User: The target is a DUF4248 domain-containing protein from Bacteroides: MKEEKSTFTVRSYTKSELAHLYNPQLTLKNATQVLRRWILHNSELYAGLVHLGYQDRNRIFTPRQVQEIINYLGEP

The starting binder is a nanobody: QVQLQESGGGLVQAGGSLRLSCAASGSIDSNNMAGWYRQAPGKQREFVAISFRKHSNAAGSVKGRFTISRDNAKNTVYLQMNSLEPEDTAVYYCNVMDVTGDYWGQGTQVTVSA

Computed backbone of the complex, before any changes:
């Protein structure tokens, strides 16, 4: 019996996809810029993502990178 | 525009506690990312704690000792610092980010004596 379908799933996401989940009222471009600012501002998060292979030009967050993001920012 | 003013810093002996406050001049709510950062002399500013929506987190070095909280009705962010160590000595800065802005306070000095 399903109660509701609000649960966030850890998997790979494009940067714009994940950013839009955090700020659905913004355009994909603006939401992506905001998420990037949040990541860069949180130096422990940024360092963890780099350790997991993150590069600023990558278009996709891997599942491990997504888990790291939600550990710091919470689920969208 | 949001202006932030920190208070509650001071001199405290190791093992002691302080509670920092950050009063915001504008409305803040759960969709603002609020945080505390610190900078010791000669070092880069480092992350201490954040609060965003129903989530909070703290840097590994202070986890279990420092707790961020917020009272959105009072437009205020707090940092409860327990079991202070000399290594916690720094200027502590409040930060609030919304979707358009990035706001910083002027900082409050915390000095922990051995």
């Amino acid at each position: 019996m399903k109660e509701e379908k609000s649960t966030f799933t850890v998997r790979s996401y494009t940067k714009s996809e994940l950013a839009h989940l955090y700020n659905p009222q913004l355009t994909l471009k603006n939401a992506t810029q905001v998420l990037r600012r949040w990541i860069l501002h949180n130096s422990e998060l940024y360092a963890g993502l780099v350790h997991l292979g993150y590069q600023d030009r990558n278009r996709i967050f891997t599942p491990r990178q997504v888990q790291e993001i939600i550990n710091y920012l919470g689920e969208p | 525009q949001v202006q932030l003013q920190e208070s509650g810093g001071g001199l405290v002996q190791a093992g002691g506690s302080l509670r920092l406050s950050c009063a915001a001049s504008g409305s803040i709510d759960s969709n603002n990312m609020a945080g505390w950062y610190r900078q010791a002399p000669g070092k880069q500013r480092e992350f201490v704690a954040i609060s965003f929506r129903k989530h909070s987190n703290a840097a590994g070095s202070v986890k279990g000792r420092f707790t961020i909280s917020r009272d959105n009705a009072k437009n205020t962010v707090y940092l409860q610092m327990n079991s202070l160590e000399p290594e916690d000595t720094a200027v502590y800065y409040c930060n609030v980010m919304d979707v358009t802005g990035d706001y910083w306070g002027q900082g409050t000095q915390v000095t922990v004596s051995a």

Where do they meet?

Reply: At a site made of helices and loops. Binder Met33 in CDR1 and Phe52 in CDR2 cover target Trp38 and Leu73. CDR2 also hydrogen-bonds to the target backbone, CDR3 reaches target Leu26, Arg37 and His41, and the framework lies against target His41, Glu44 and Tyr72. Numbering is sequential along each chain, not an antibody scheme. All structures, and all verdicts on whether a mutation strengthens, weakens or maintains binding, are computed rather than measured.

User: Each round mutates the parent, the best binder so far. What does Arg53 to Gln do?

Reply: It is predicted to impair binding. This CDR2 arginine hydrogen-bonds to the backbone of target Tyr22. Shorter glutamine may not reach, but the variant cannot be placed reliably.

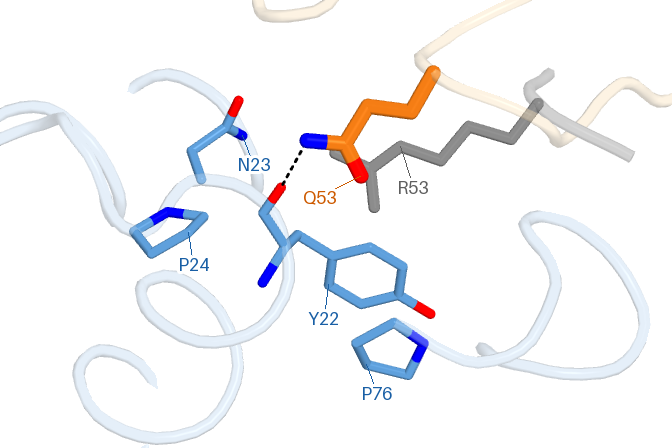
Arg53 to Gln near target Tyr22 and Pro76, with the old side chain gray, the new one orange and target residues blue. Dashes in these pictures mark polar contacts in a single prediction; the discussion ignores those that don't recur across predictions.

User: And Phe52 to Met with Arg53 to Leu?

Reply: The modelled interaction gets weaker. The pair removes a ring resting against target Tyr22, Trp38 and Leu73, along with arginine's hydrogen-bond donors. The new arrangement is uncertain, and neither mutation can be blamed alone.

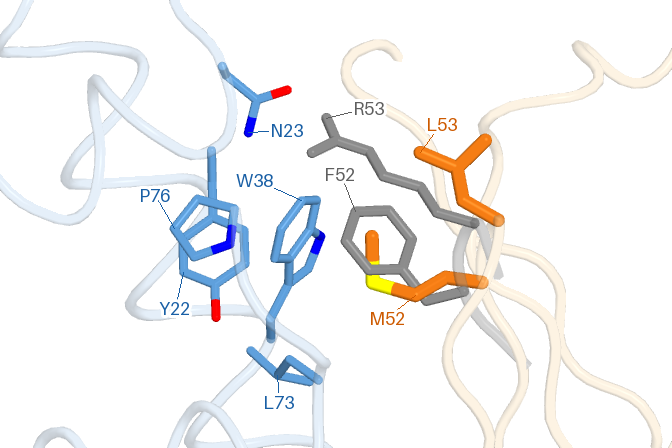
Phe52 to Met and Arg53 to Leu, overlaid on the parent's pose near target Tyr22, Trp38 and Leu73.

User: What about Phe52 to Arg?

Reply: A predicted gain, and it becomes the parent. Arginine keeps contact with target Tyr22 and Trp38 and adds hydrogen bonds to the backbone of Leu73 and Glu75. Its long stem plausibly substitutes for the ring while its tip satisfies carbonyl oxygens. Binder Asn31 now bonds to target Tyr22 and Asn23, while binder Arg53 releases Tyr22.

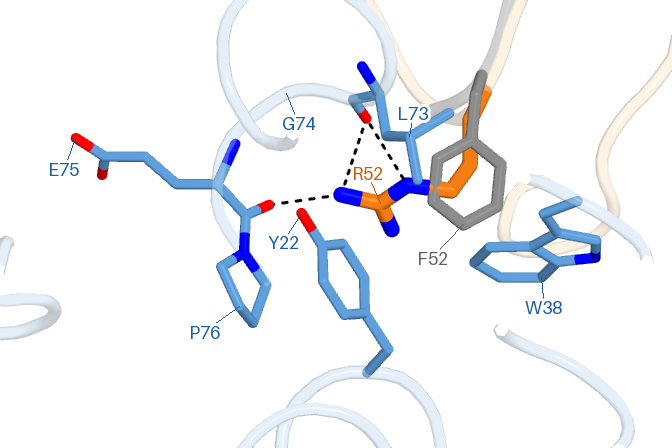
Phe52 to Arg among target Tyr22, Trp38, Leu73 and Glu75.

User: How does Arg52 to Lys compare?

Reply: It is predicted to be harmful, with no dependable structure. Lysine keeps the charge, so arginine's reach and branched donor group probably matter for bridging the target backbone at Leu73 and Glu75.

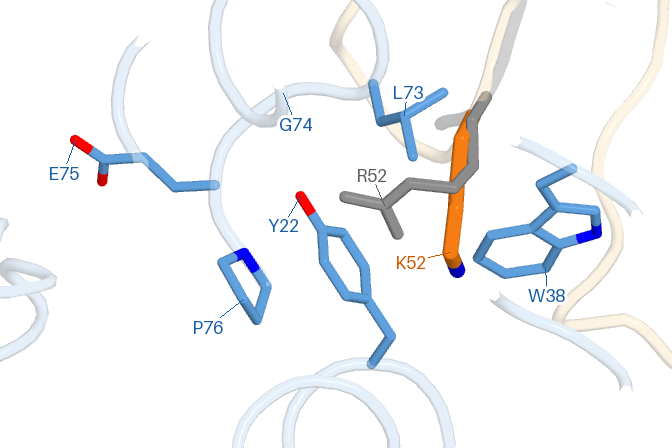
Arg52 to Lys near target Trp38, Leu73 and Glu75.

User: Ala59 to Tyr with Gly101 to Glu?

Reply: The pair is predicted to be harmless, but a tie leaves the parent in place. In CDR2, Ala59 only grazes target Glu44, whereas tyrosine meets target Tyr72 and bonds to the Asn71 backbone. In CDR3, Glu101's backbone bonds to target Arg37. Binder Asn57 and Gly60 lose hydrogen bonds, perhaps cancelling these additions.

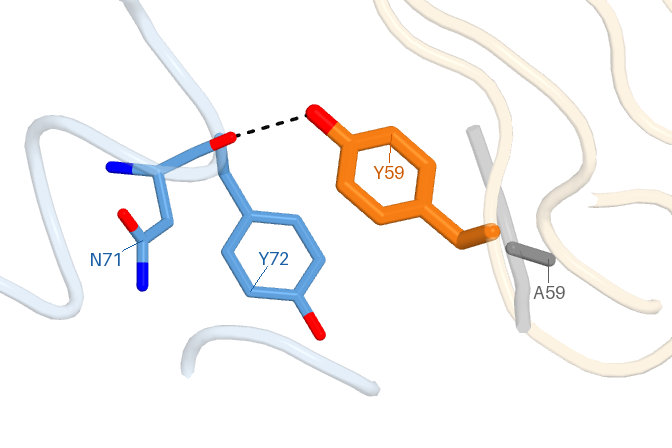
Ala59 to Tyr beside target Asn71 and Tyr72, with the parent overlaid on the new pose.

User: What happens with Asn31 to Phe, His55 to Asn and Asp102 to Thr?

Reply: The modelled interface deteriorates. In the parent, these residues hydrogen-bond to the target: Asn31 to Tyr22 and Asn23, His55 to the Asn71 and Tyr72 backbone, and Asp102 to His41. Without a trustworthy placement, the responsible change is unclear.

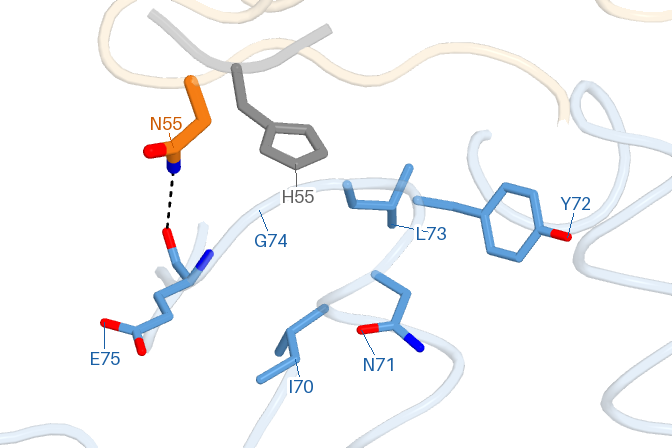
His55 to Asn along target Ile70 through Glu75.

User: Ala59 to Leu and Asp98 to Gln?

Reply: Predicted binding is about unchanged, so the parent stays. Leucine, like alanine, hardly reaches target Glu44. CDR3 position 98 bonds to target Arg37 through its backbone, which may explain why another side chain is tolerated.

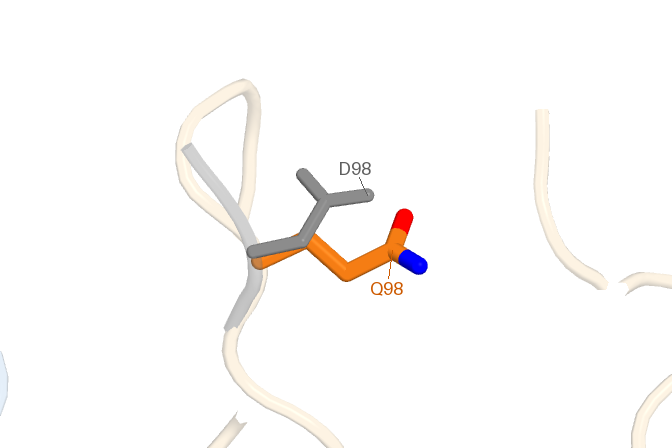
Asp98 to Gln, with no target residue close enough to draw.

User: What does Val99 to His do?

Reply: It is predicted to be harmless and is not carried forward. Either side chain at this CDR3 position leans on target Leu26, and the ring adds no new partner.

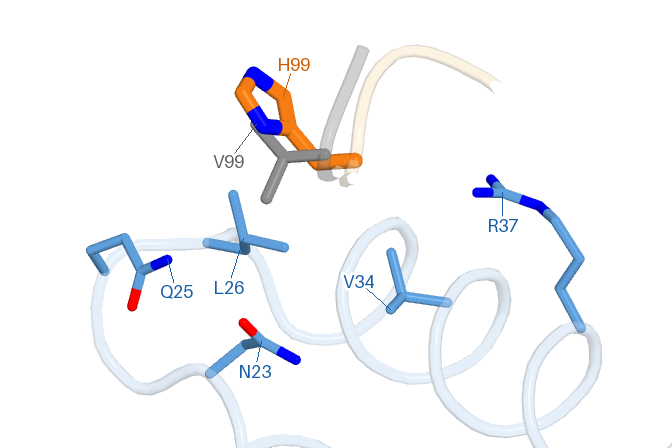
Val99 to His near target Leu26, Val34 and Arg37.

User: And Val99 to Thr?

Reply: The modelled interaction gets stronger, giving a new parent. Threonine keeps target Leu26 and adds Val34, and the backbones of binder Thr99 and Gly101 bond to target Arg37. Shaped like valine but more polar, it may let the loop settle closer.

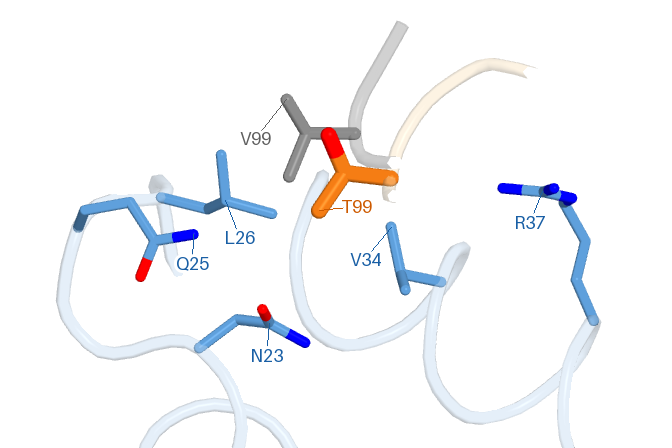
Val99 to Thr near target Leu26, Val34 and Arg37.

User: How about Asn31 to Ser?

Reply: A predicted loss. This CDR1 asparagine bonds to target Asn23 and the Tyr22 backbone, whereas serine merely brushes target Trp38. Contacts elsewhere are both made and broken.

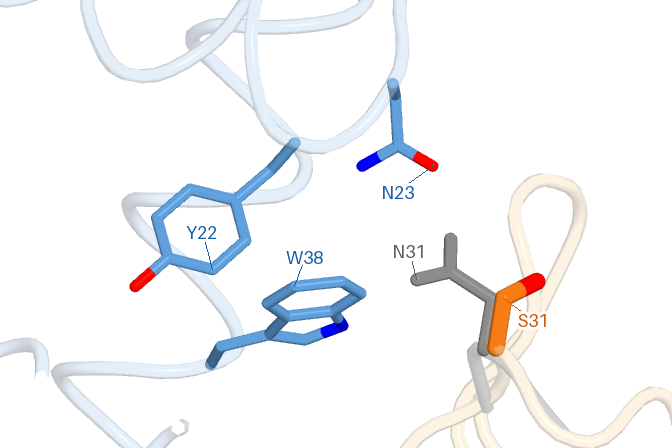
Asn31 to Ser near target Tyr22, Asn23 and Trp38.

User: Asn31 to Arg?

Reply: This too is predicted to impair binding. Arginine only skims target Gln25 and Trp38, and CDR3 loses contacts with target Val34 and Arg37. Since shorter and longer polar residues both miss its bonds, asparagine's geometry seems to matter.

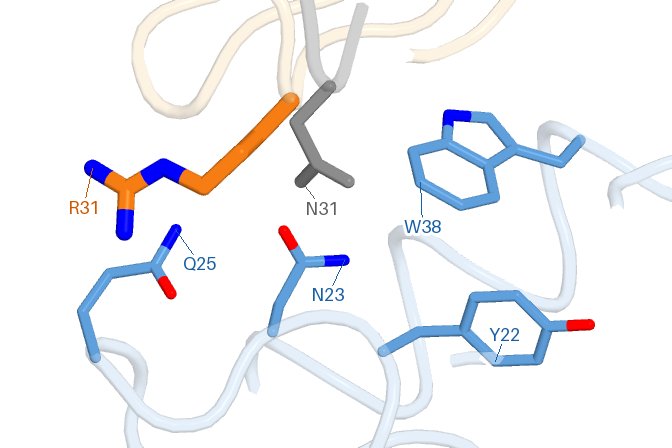
Asn31 to Arg near target Tyr22, Asn23, Gln25 and Trp38.

User: What about Asn31 to Leu, Ile50 to Phe and His55 to Met?

Reply: A large predicted loss. Leucine and methionine cannot reproduce the side-chain hydrogen bonds to target Tyr22, Asn23 and Asn71, and phenylalanine adds bulk in CDR2. These are possible causes only, as the variant's position is unresolved.

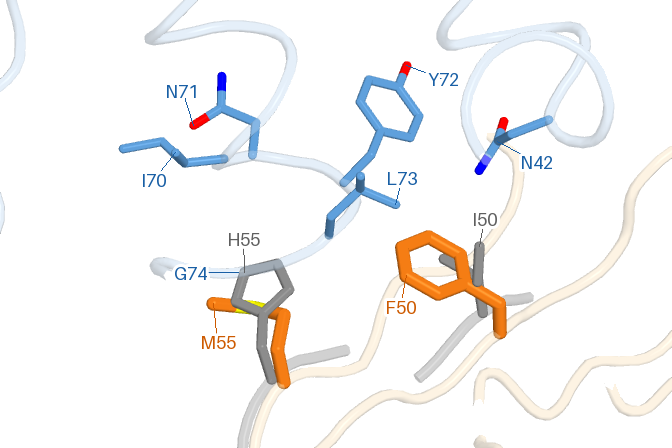
His55 to Met and Ile50 to Phe near target Asn42, Asn71 and Tyr72.

User: Arg53 to Ser?

Reply: The modelled interaction gets weaker. Arg53 now only grazes target Pro76, and serine makes no lasting contact. Binder Thr99 loses target Val34, but the local contacts do not explain the result.

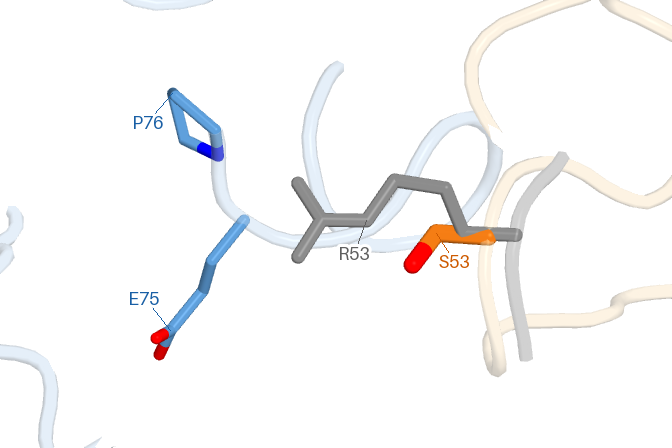
Arg53 to Ser near target Glu75 and Pro76.

User: And Ile50 to Phe alone?

Reply: It is predicted to be harmful. Isoleucine sits lightly by target Asn42, Tyr72 and Leu73, while phenylalanine presses against His41 and Asn42. Closer contact does not help here, perhaps because the ring crowds the site.

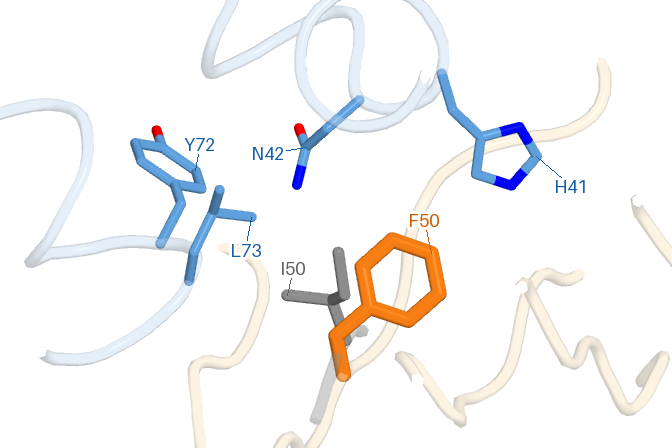
Ile50 to Phe among target His41, Asn42, Tyr72 and Leu73.

User: His55 to Ile with Thr100 to Trp?

Reply: The modelled interface deteriorates. His55 lies along target Asn71 through Gly74 and bonds to the backbone, but isoleucine retains only Gly74. In CDR3, Trp100 trades a faint touch on target Arg37 for target Asn30, and binder Asn31 loses its bonds. The lost polar contacts may outweigh the new packing.

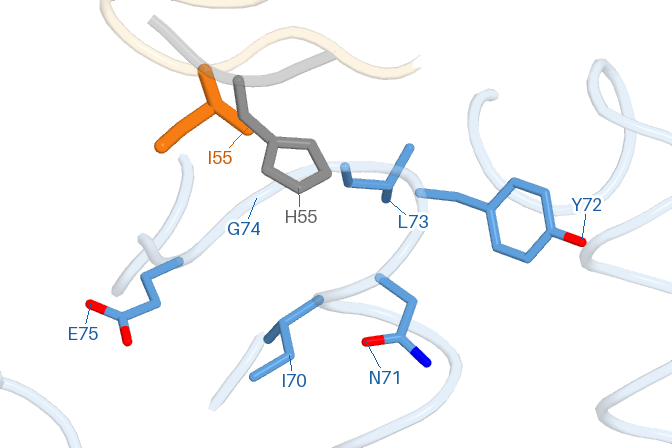
His55 to Ile along target Ile70 through Glu75.

User: What comes of Ile50 to Val, Met97 to Val and Thr100 to Asn?

Reply: Predicted binding holds roughly level, and the parent is kept. Val50 settles against target Tyr72, Val97 gives up target His41 but gains a backbone bond to Trp38, and Asn100 has no stable partner. Binder Asp102 replaces binder Asn95 at target His41, suggesting a balanced exchange.

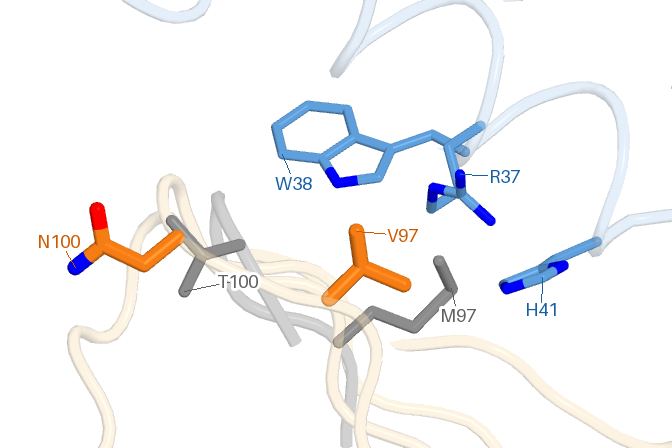
Met97 to Val and Thr100 to Asn near target Arg37, Trp38 and His41.

User: Asn57 to Gly, Asn95 to Asp and Asp98 to Leu?

Reply: Together they are predicted to impair binding. Both CDR3 replacements keep their contacts with target His41 and Arg37, while glycine in CDR2 drops the bond to target Asn71's backbone. That is a plausible cause, though not isolated, and binder Gly101 also loses its bond to target Arg37.

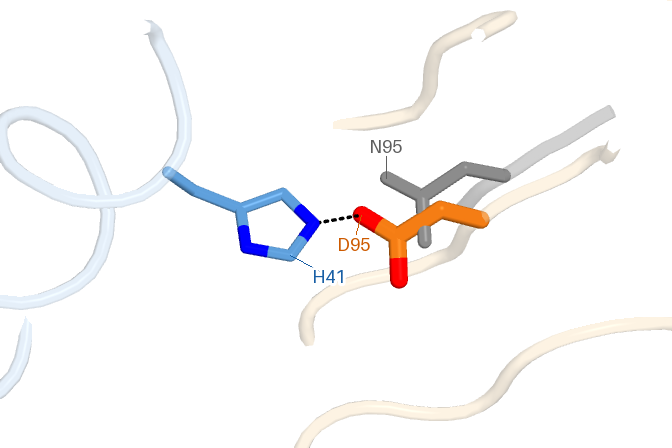
Asn95 to Asp beside target His41.

User: How about Met33 to Val with Gly101 to Asp?

Reply: A large predicted gain, and both enter the parent. Val33 still covers target Trp38 and Leu73, and Asp101 keeps the backbone bond to target Arg37. The additions lie elsewhere: binder Ile50 meets target Tyr72, binder Asp98's backbone bonds to target Trp38, and binder Asp102 forms a salt bridge with target Arg37. Compact valine may allow closer seating while aspartate complements the arginine's charge, but this round cannot separate them.

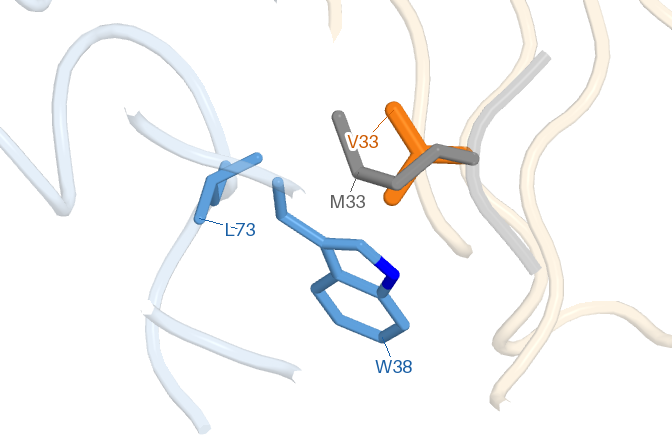
Met33 to Val beside target Trp38 and Leu73.

User: Asn32 to Asp, Lys54 to Glu and Thr100 to Val?

Reply: The set is predicted to be helpful and is carried forward. Positions 32 in CDR1 and 54 in CDR2 have no persistent target contact before or after, and position 100 still just brushes target Arg37. Binder Asp102 now also rests against that arginine, while binder Met97 leaves target His41. A more negative binder may suit the site, but the contacts do not settle the cause.

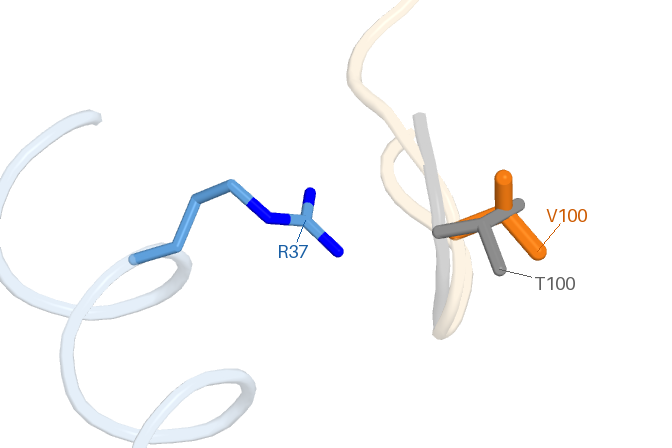
Thr100 to Val near target Arg37.

User: Which design is best overall?

Reply: The one from that round, with a large predicted gain over the start. It carries Asn32 to Asp, Met33 to Val, Phe52 to Arg, Lys54 to Glu, Val99 to Thr, Thr100 to Val and Gly101 to Asp.

Its sequence is: QVQLQESGGGLVQAGGSLRLSCAASGSIDSNDVAGWYRQAPGKQREFVAISRREHSNAAGSVKGRFTISRDNAKNTVYLQMNSLEPEDTAVYYCNVMDTVDDYWGQGTQVTVSA

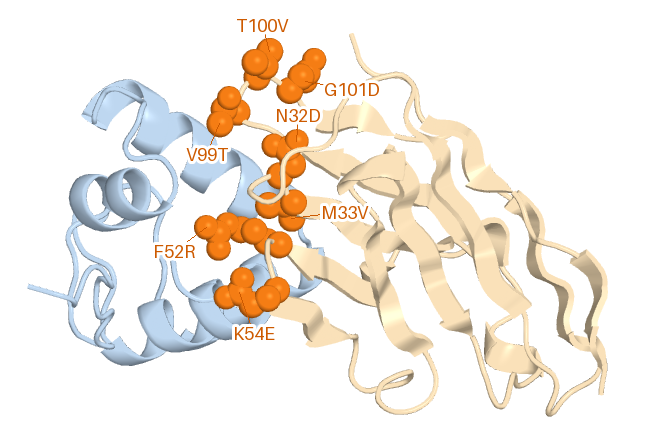
The whole final complex, with the target pale blue, the binder pale orange and side chains that differ from the start as orange spheres.

User: What does this target want from a binder?

Reply: The predictions favor hydrogen bonds to exposed target backbone around a hydrophobic patch. Binder Arg52 serves target Leu73 and Glu75, binder His55 and Asn57 serve target Asn71, and binder Asn31 serves target Tyr22, also bonding to Asn23. Nonpolar binder residues Val33, Phe47, Ile50 and Met97 cover target Trp38, Tyr72 and Leu73.

In CDR3, they favor threonine at 99 against target Leu26 and Val34, and an acidic loop that holds target Arg37 through backbone bonds and a salt bridge from binder Asp102. Val33 and the added acidic residues are supported only in combination.

On the binder, the predictions argue against lysine at 52, phenylalanine at 50, and replacing Asn31 or Arg53. Combinations that remove His55 or Asn57 also bring predicted losses, so the side chains that bond to the target backbone are best kept.